# Shaping a nanobody against collagen VII

The target was a fibronectin type-III domain of the human collagen alpha-1(VII) chain.

Target sequence: PVTDLQATELPGQRVRVSWSPVPGATQYRIIVRSTQGVERTLVLPGSQTAFDLDDVQAGLSYTVRVSARVGPREGSASVLTVRREPET

Starting nanobody, numbered sequentially like the target: QVQLVESGGGSVQAGGSLRLSCAASGQTSSIFVLGWFRQAPGKEREGVAALLPEFGETYYADSVKGRFTVSLDNAKNTVYLQMNSLKPEDTALYYCAASLRTIVNVRNRNSYDYWGQGTQVTVSA

This is the structural model for those sequences.
């Protein structure tokens, strides 16, 4: 399973999500869901352990689930949640 | 400022059930994530369950899935942990935690700033 799921705020309403490599992982599956119910799925190669969450909108919150596939098996997802304060 | 007070701990035989409560007060509308953690003697504090009030979603450690259920009573600002089919390895001091941060890893204790004093759960064989 992914153990070091973390995020850093970037300029331009972006958040970089990263994690430690999972030994033997061939793919990472990422599910991003917003409080408005929009859901996106990304599949990354096992060599990639970060991605940028673009267009993080004020007033919305997001969950980011990351799971690793090692061979035919997919491990349990780790969950990071992000909220953006409304603009004044 | 958030205050958390746990209750409901006690002793039970293996296979039994307990329900823990965590009453929250203070700036409760600012809470982003609520979590339950436990610490067994000689072990590190580990995340057991989390609840995201805005999403209505819950997450569990694999070791407790299917046995533990976290829920929230919004009217009372109280979070519950229903623990069924208890095992001796569930023996631990259980803590309620809250995070008001904008980025939270839901099972990482370092993402939480507010903690209760803990309530002891003891499961005998």

Every structure and outcome here was computed, and none was checked by experiment.

## The CDR2 and CDR3 loops

Let's begin with F55H and V106W, which together ranked lower than the starting design. In CDR2, the binder's Phe55 had rested against the target's Ser34, Thr35, Ser61, Tyr62 and Thr63. In CDR3, Val106 had packed on target Val79 and paired with its backbone. The variant had no reliable pose, so we couldn't tell whether the more polar ring or the bulky tryptophan was responsible.

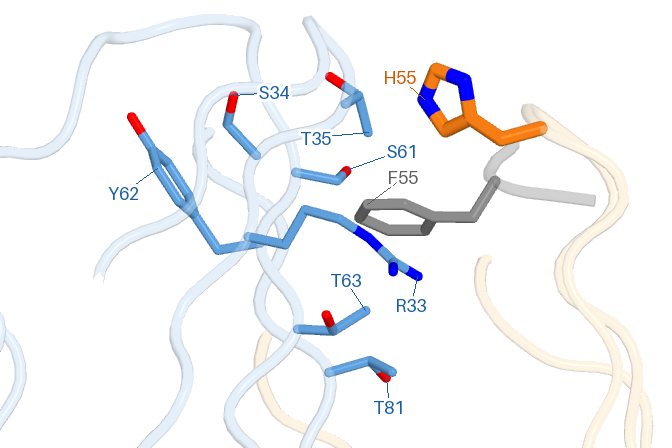
F55H near target Ser34, Thr35 and Ser61 to Thr63, with the old side chain gray, the new one orange and target residues blue. Each close-up shows one of several predicted models, with close polar atoms joined by dashes; the description keeps to bonds found in a majority of the models.

The second trial, R101N in CDR3, was predicted to diminish binding sharply. The binder's Arg101 had only grazed target Arg83, yet with asparagine the complex could not be placed with confidence. The contacts don't explain this, though the long, charged side chain may have supported the loop itself.

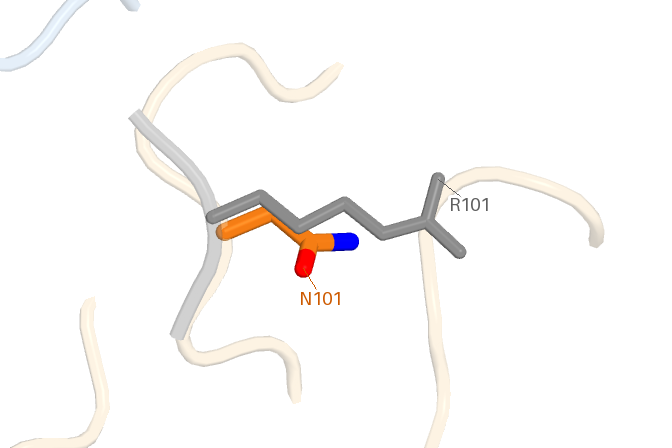
R101N, with no target residue near enough to draw.

Back in CDR2, L52W ranked far lower. The binder's Leu52 had packed against target Thr81, and tryptophan left no dependable pose. Its double ring was probably too large for the space over that strand.

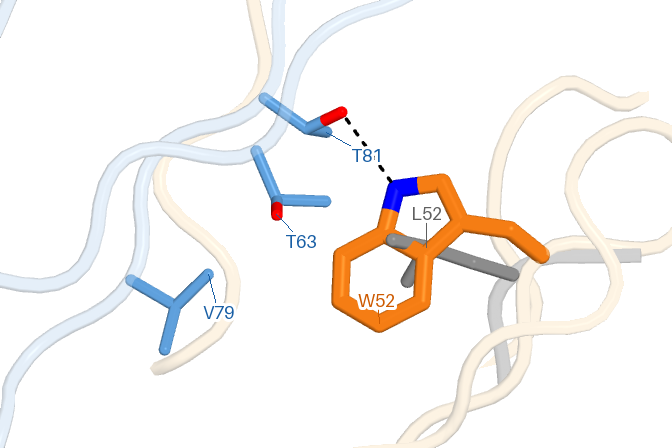
L52W beside target Thr63, Val79 and Thr81.

Next came E54D with T102S, a pair expected to enhance affinity. In CDR2, aspartate kept the glutamate's hydrogen bond to target Ser61 but gave up packing on Thr35. In CDR3, serine kept the threonine's backbone pairing with target Arg83, while packing less against it in this model. Smaller side chains may have made the same bonds more comfortably, but neither mutation was tested alone. Both were carried forward into the best design so far.

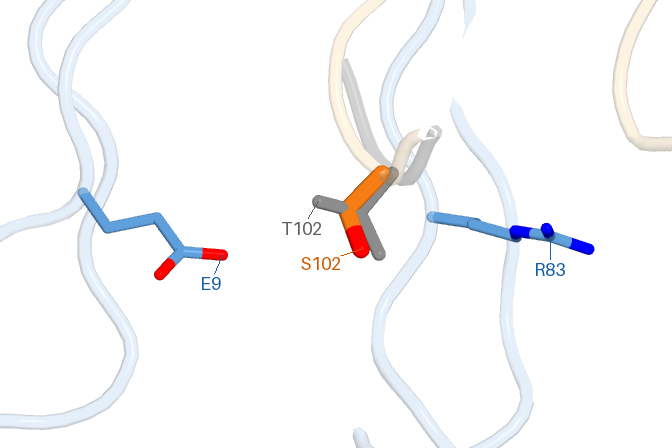
T102S with target Glu9 and Arg83.

From there, D54F was expected to reduce affinity considerably. The binder's Asp54 had hydrogen-bonded to target Ser61, whereas phenylalanine merely brushed Thr35 and Arg83. The ring had no polar group to offer the serine, and apparently found little to lie against instead.

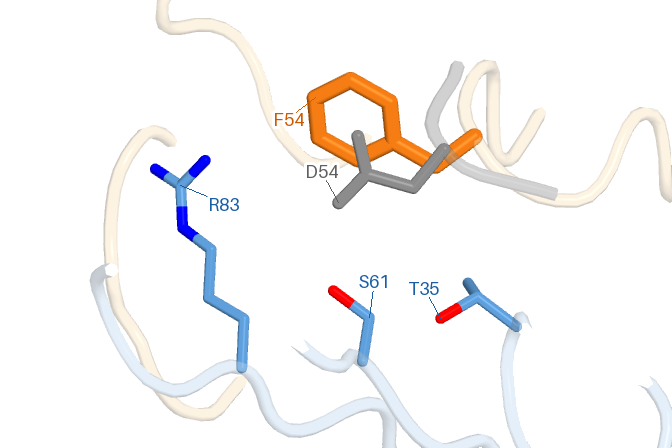
D54F among target Thr35, Ser61 and Arg83.

## Around the target's Ser61 and Arg83

F32Y and F55Y each added a hydroxyl, and the combination ranked far below the best design so far. In CDR1, Tyr32 retained the phenylalanine's packing on target Ser61, Thr81, Val82 and Arg83, adding hydrogen bonds to Ser61 and the Val82 backbone. The binder's Tyr59 also gained a bond and packing with target Thr63.

But the binder's Tyr55 held only Thr35 and Ser61 of its former patch, and Asp54 lost its bond to target Ser61. The new hydrogen bonds seem to have come at the expense of CDR2's fit.

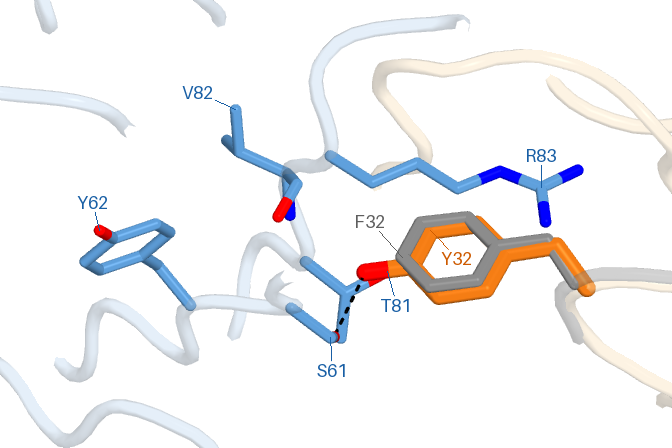
F32Y with target Ser61, Tyr62 and Thr81 to Arg83.

A large drop in predicted binding followed N105P in CDR3. The binder's Asn105 had hydrogen-bonded to the backbone of target Leu5, and proline packed on Leu80 instead. Proline cannot donate a hydrogen bond and restricts the backbone, either of which could have mattered here.

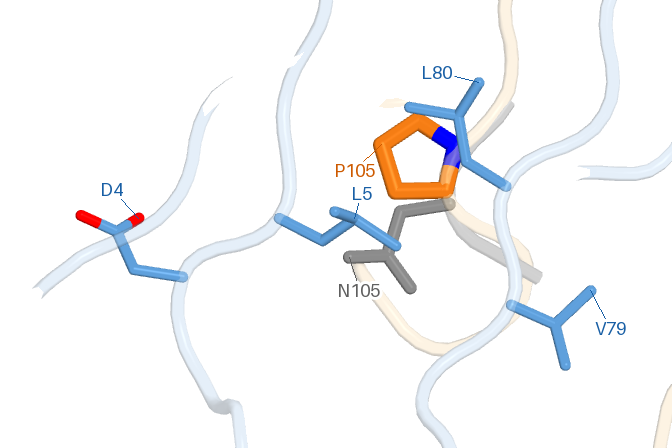
N105P near target Asp4, Leu5, Val79 and Leu80.

Then F32L with S102Y ranked much lower. The binder's Phe32 had covered the target's Ser61 and Thr81 to Arg83, while Ser102 had paired with the Arg83 backbone. Shrinking one neighbor of that arginine and enlarging another yielded no trustworthy pose, and we couldn't divide the blame.

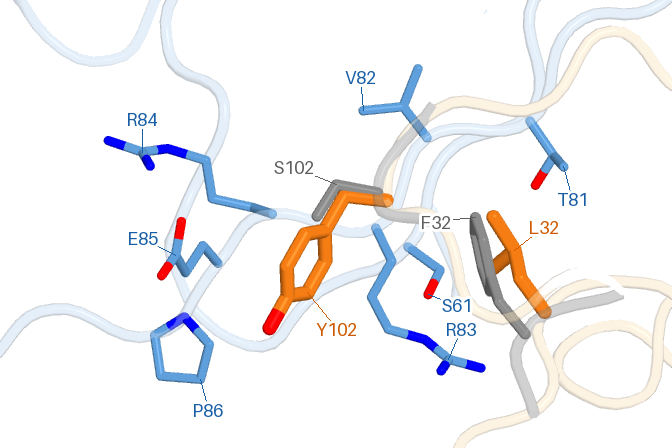
S102Y and F32L with target Ser61 and Thr81 to Pro86.

S30K and R101K left predicted binding essentially unchanged, and were not kept. In CDR1, Lys30 preserved the serine's backbone hydrogen bond to target Arg83, a bond that needs no particular side chain. The binder's Lys101 grazed that residue just as arginine had. Set beside R101N, this suggested that length or positive charge mattered at 101.

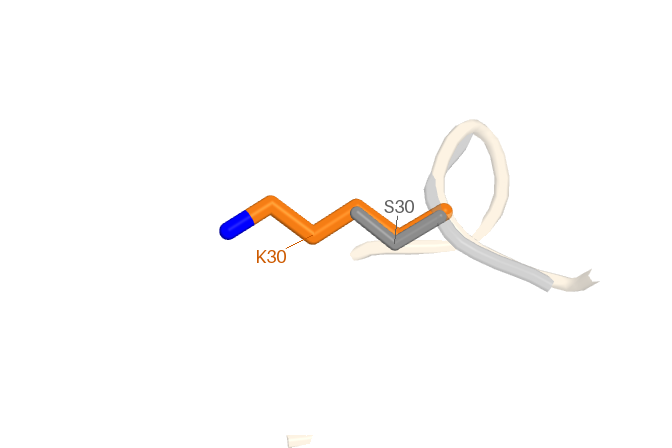
S30K, with no target residue within drawing range.

S30G combined with S102Y was predicted to diminish binding greatly. Both binder positions kept their backbone bonds to target Arg83, and Tyr102 even packed along Arg83, Arg84, Glu85 and Pro86. So a wider contact was no guarantee of a better design. Both variants with Tyr102 had fared poorly, but each carried another mutation, and here glycine might have loosened CDR1.

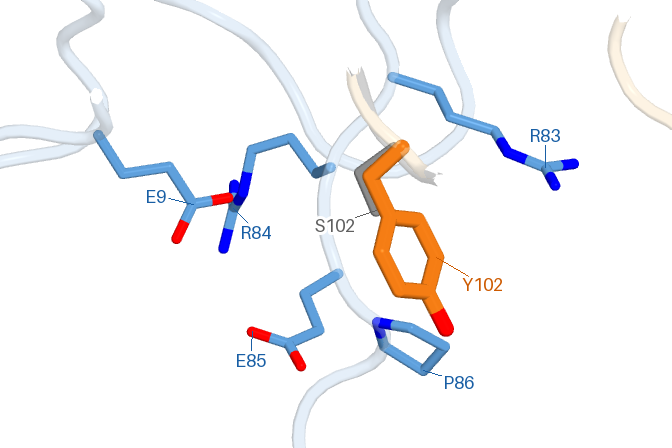
S102Y with target Glu9 and Arg83 to Pro86.

## CDR3 along the Val79 to Arg83 strand

With V104H and V106F, the design ranked far lower. The binder's two valines had paired backbone to backbone with target Thr81 and Val79, respectively, and Val106 had also packed on Val79. No convincing pose emerged with the rings in place. Valine favors an extended strand, so the replacements may have disturbed that pairing or crowded it.

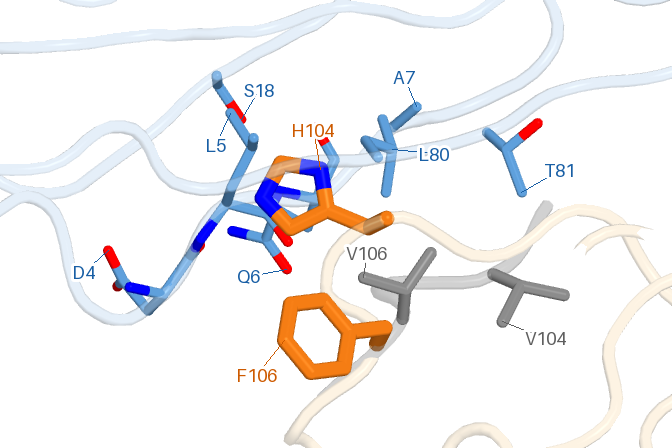
V104H and V106F laid onto the earlier design's pose, with target Asp4 to Ala7, Leu80 and Thr81.

One residue further along, R107M was predicted to boost binding. Neither arginine nor methionine at this binder position made a lasting contact with the target, so the contacts offered no explanation. Removing the charge may have changed how CDR3 settled. Met107 joined Asp54 and Ser102 in the best design so far.

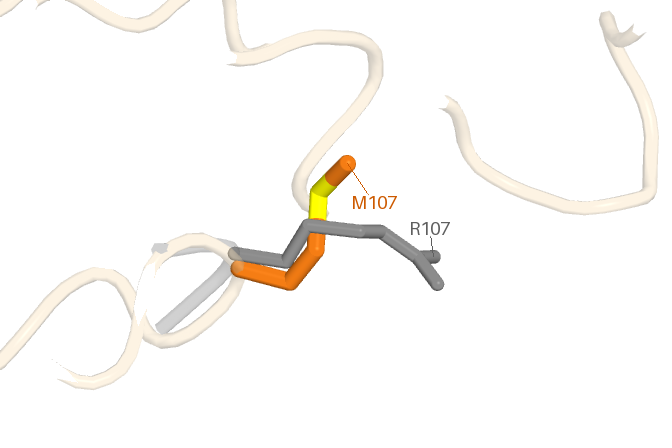
R107M, with no target residue close enough to show.

## Side chains across the three loops

Returning to CDR2, F55M was expected to reduce affinity substantially. Methionine still reached the target's Ser34, Thr35, Ser61 and Thr63, but no longer Tyr62. An added backbone bond from the binder's Val104 to target Thr81 did not compensate. Since this mutation stood alone, it was our clearest hint that the patch preferred phenylalanine's flat, rigid ring to a flexible hydrophobic chain.

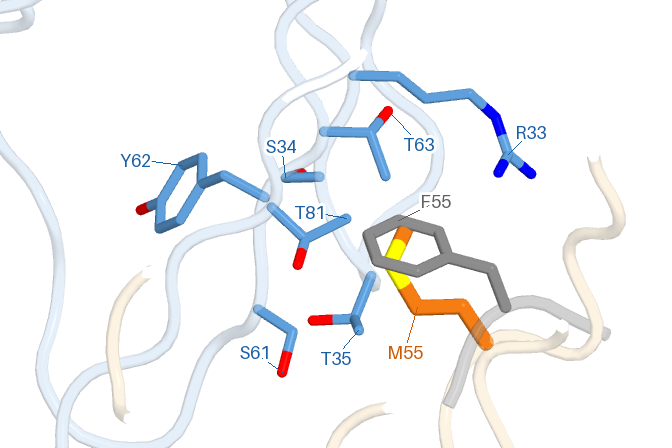
F55M against target Ser34, Thr35 and Ser61 to Thr63.

The pair D54Y and L100F also ranked far lower. The binder's Tyr54 lost the bond to target Ser61 and only skimmed Thr35 and Arg83, much as phenylalanine had. In CDR3, Phe100 kept the leucine's backbone bond to target Arg83, though Ser102 lost packing there, which it showed in the best design so far. The binder's Glu57 and Tyr59 gained a salt bridge and a hydrogen bond, respectively, with target Arg65. Given D54F, the ring at 54 was the likelier cause.

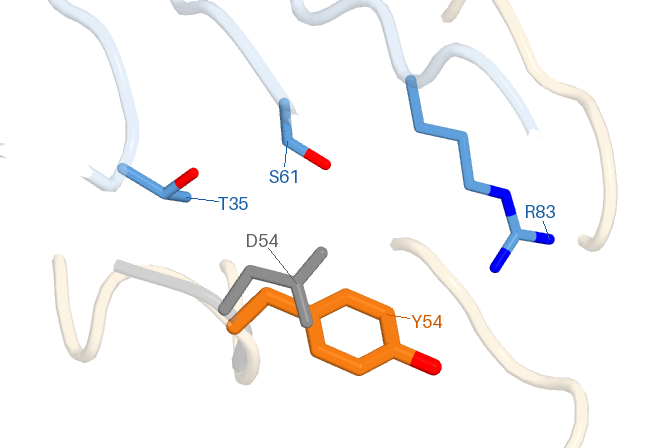
D54Y among target Thr35, Ser61 and Arg83.

For F55K with V106M, the prediction was steeply diminished binding. The binder gave up both the ring on the target's patch around Tyr62 and the compact valine on Val79, and no reliable pose was found. Lysine may have been costly to bury, particularly near target Arg33, but its effect wasn't isolated.

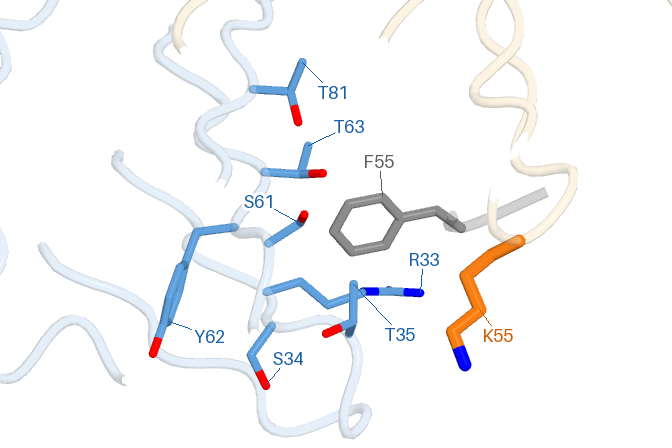
F55K with target Arg33 to Thr35 and Ser61 to Thr63.

V33E together with N105F was expected to reduce affinity by a wide margin. In CDR1, Val33 had hardly reached target Thr81, whereas glutamate packed on it and formed a hydrogen bond. The binder's Phe105 traded the bond to the target's Leu5 backbone for packing on Leu5, Gln6, Ala7 and Leu80, and Ile103 reached target Glu9.

Meanwhile, the binder's Ser30 and Asp54 lost their bonds to target Arg83 and Ser61, and Ser102 lost its packing on Arg83. As with proline, extra packing apparently couldn't replace the asparagine's bond, although Glu33 may have shared the responsibility.

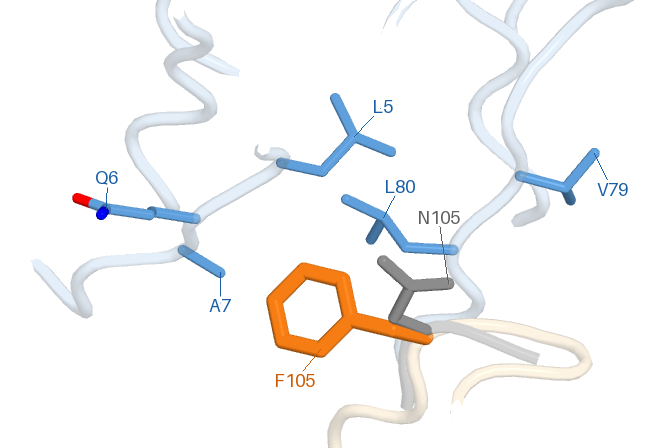
N105F with target Leu5 to Ala7, Val79 and Leu80.

## What this target wants from a binder

The best design overall carried E54D, T102S and R107M. It ranked far higher than the starting nanobody, with a confidently predicted interface.

Final sequence: QVQLVESGGGSVQAGGSLRLSCAASGQTSSIFVLGWFRQAPGKEREGVAALLPDFGETYYADSVKGRFTVSLDNAKNTVYLQMNSLKPEDTALYYCAASLRSIVNVMNRNSYDYWGQGTQVTVSA

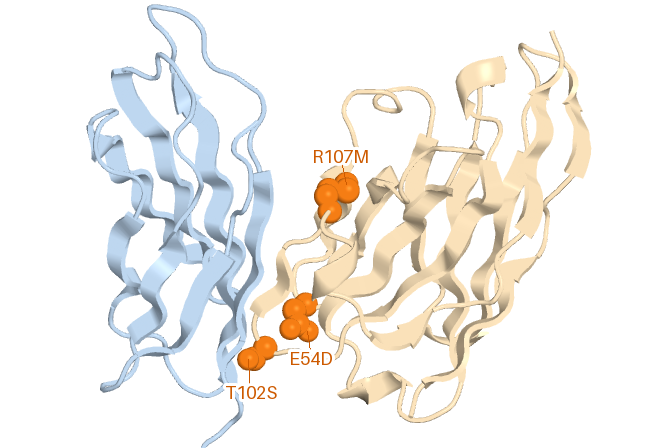
The final complex, with the target pale blue, the binder pale orange and the side chains changed from the start as orange spheres.

The predictions favored a CDR3 that ran alongside the target's strand, with binder residues 102, 104 and 106 pairing with the backbones of Arg83, Thr81 and Val79. Compact side chains suited this stretch: serine at 102 and valines at 104 and 106. Between them, Ile103 packed on target Ala7, Thr8, Leu80 and Val82, and Asn105 supplied a hydrogen bond to the Leu5 backbone. Nearby, the models preferred a long, positive residue at binder position 101 and methionine over arginine at 107, for reasons the contacts didn't reveal.

On either side of target Ser61, they favored the binder's phenylalanines at 32 and 55, with the firmer evidence at 55. They also favored a small acidic hydrogen-bond partner at 54 and a modest leucine at 52. The binder's Ser30 and Leu100 held target Arg83 through their backbones. Its Glu57 formed a salt bridge with target Arg33, Tyr59 packed on Val79 and framework Asp62 bonded to Ser76, though these last three were never varied.

The predictions argued against aromatic rings at binder positions 52 and 54, proline at 105 and replacing Phe55, and less directly against bulk along the paired strand. Above all, they favored keeping the existing fit, because variants that gained contacts while losing established hydrogen bonds repeatedly ranked lower.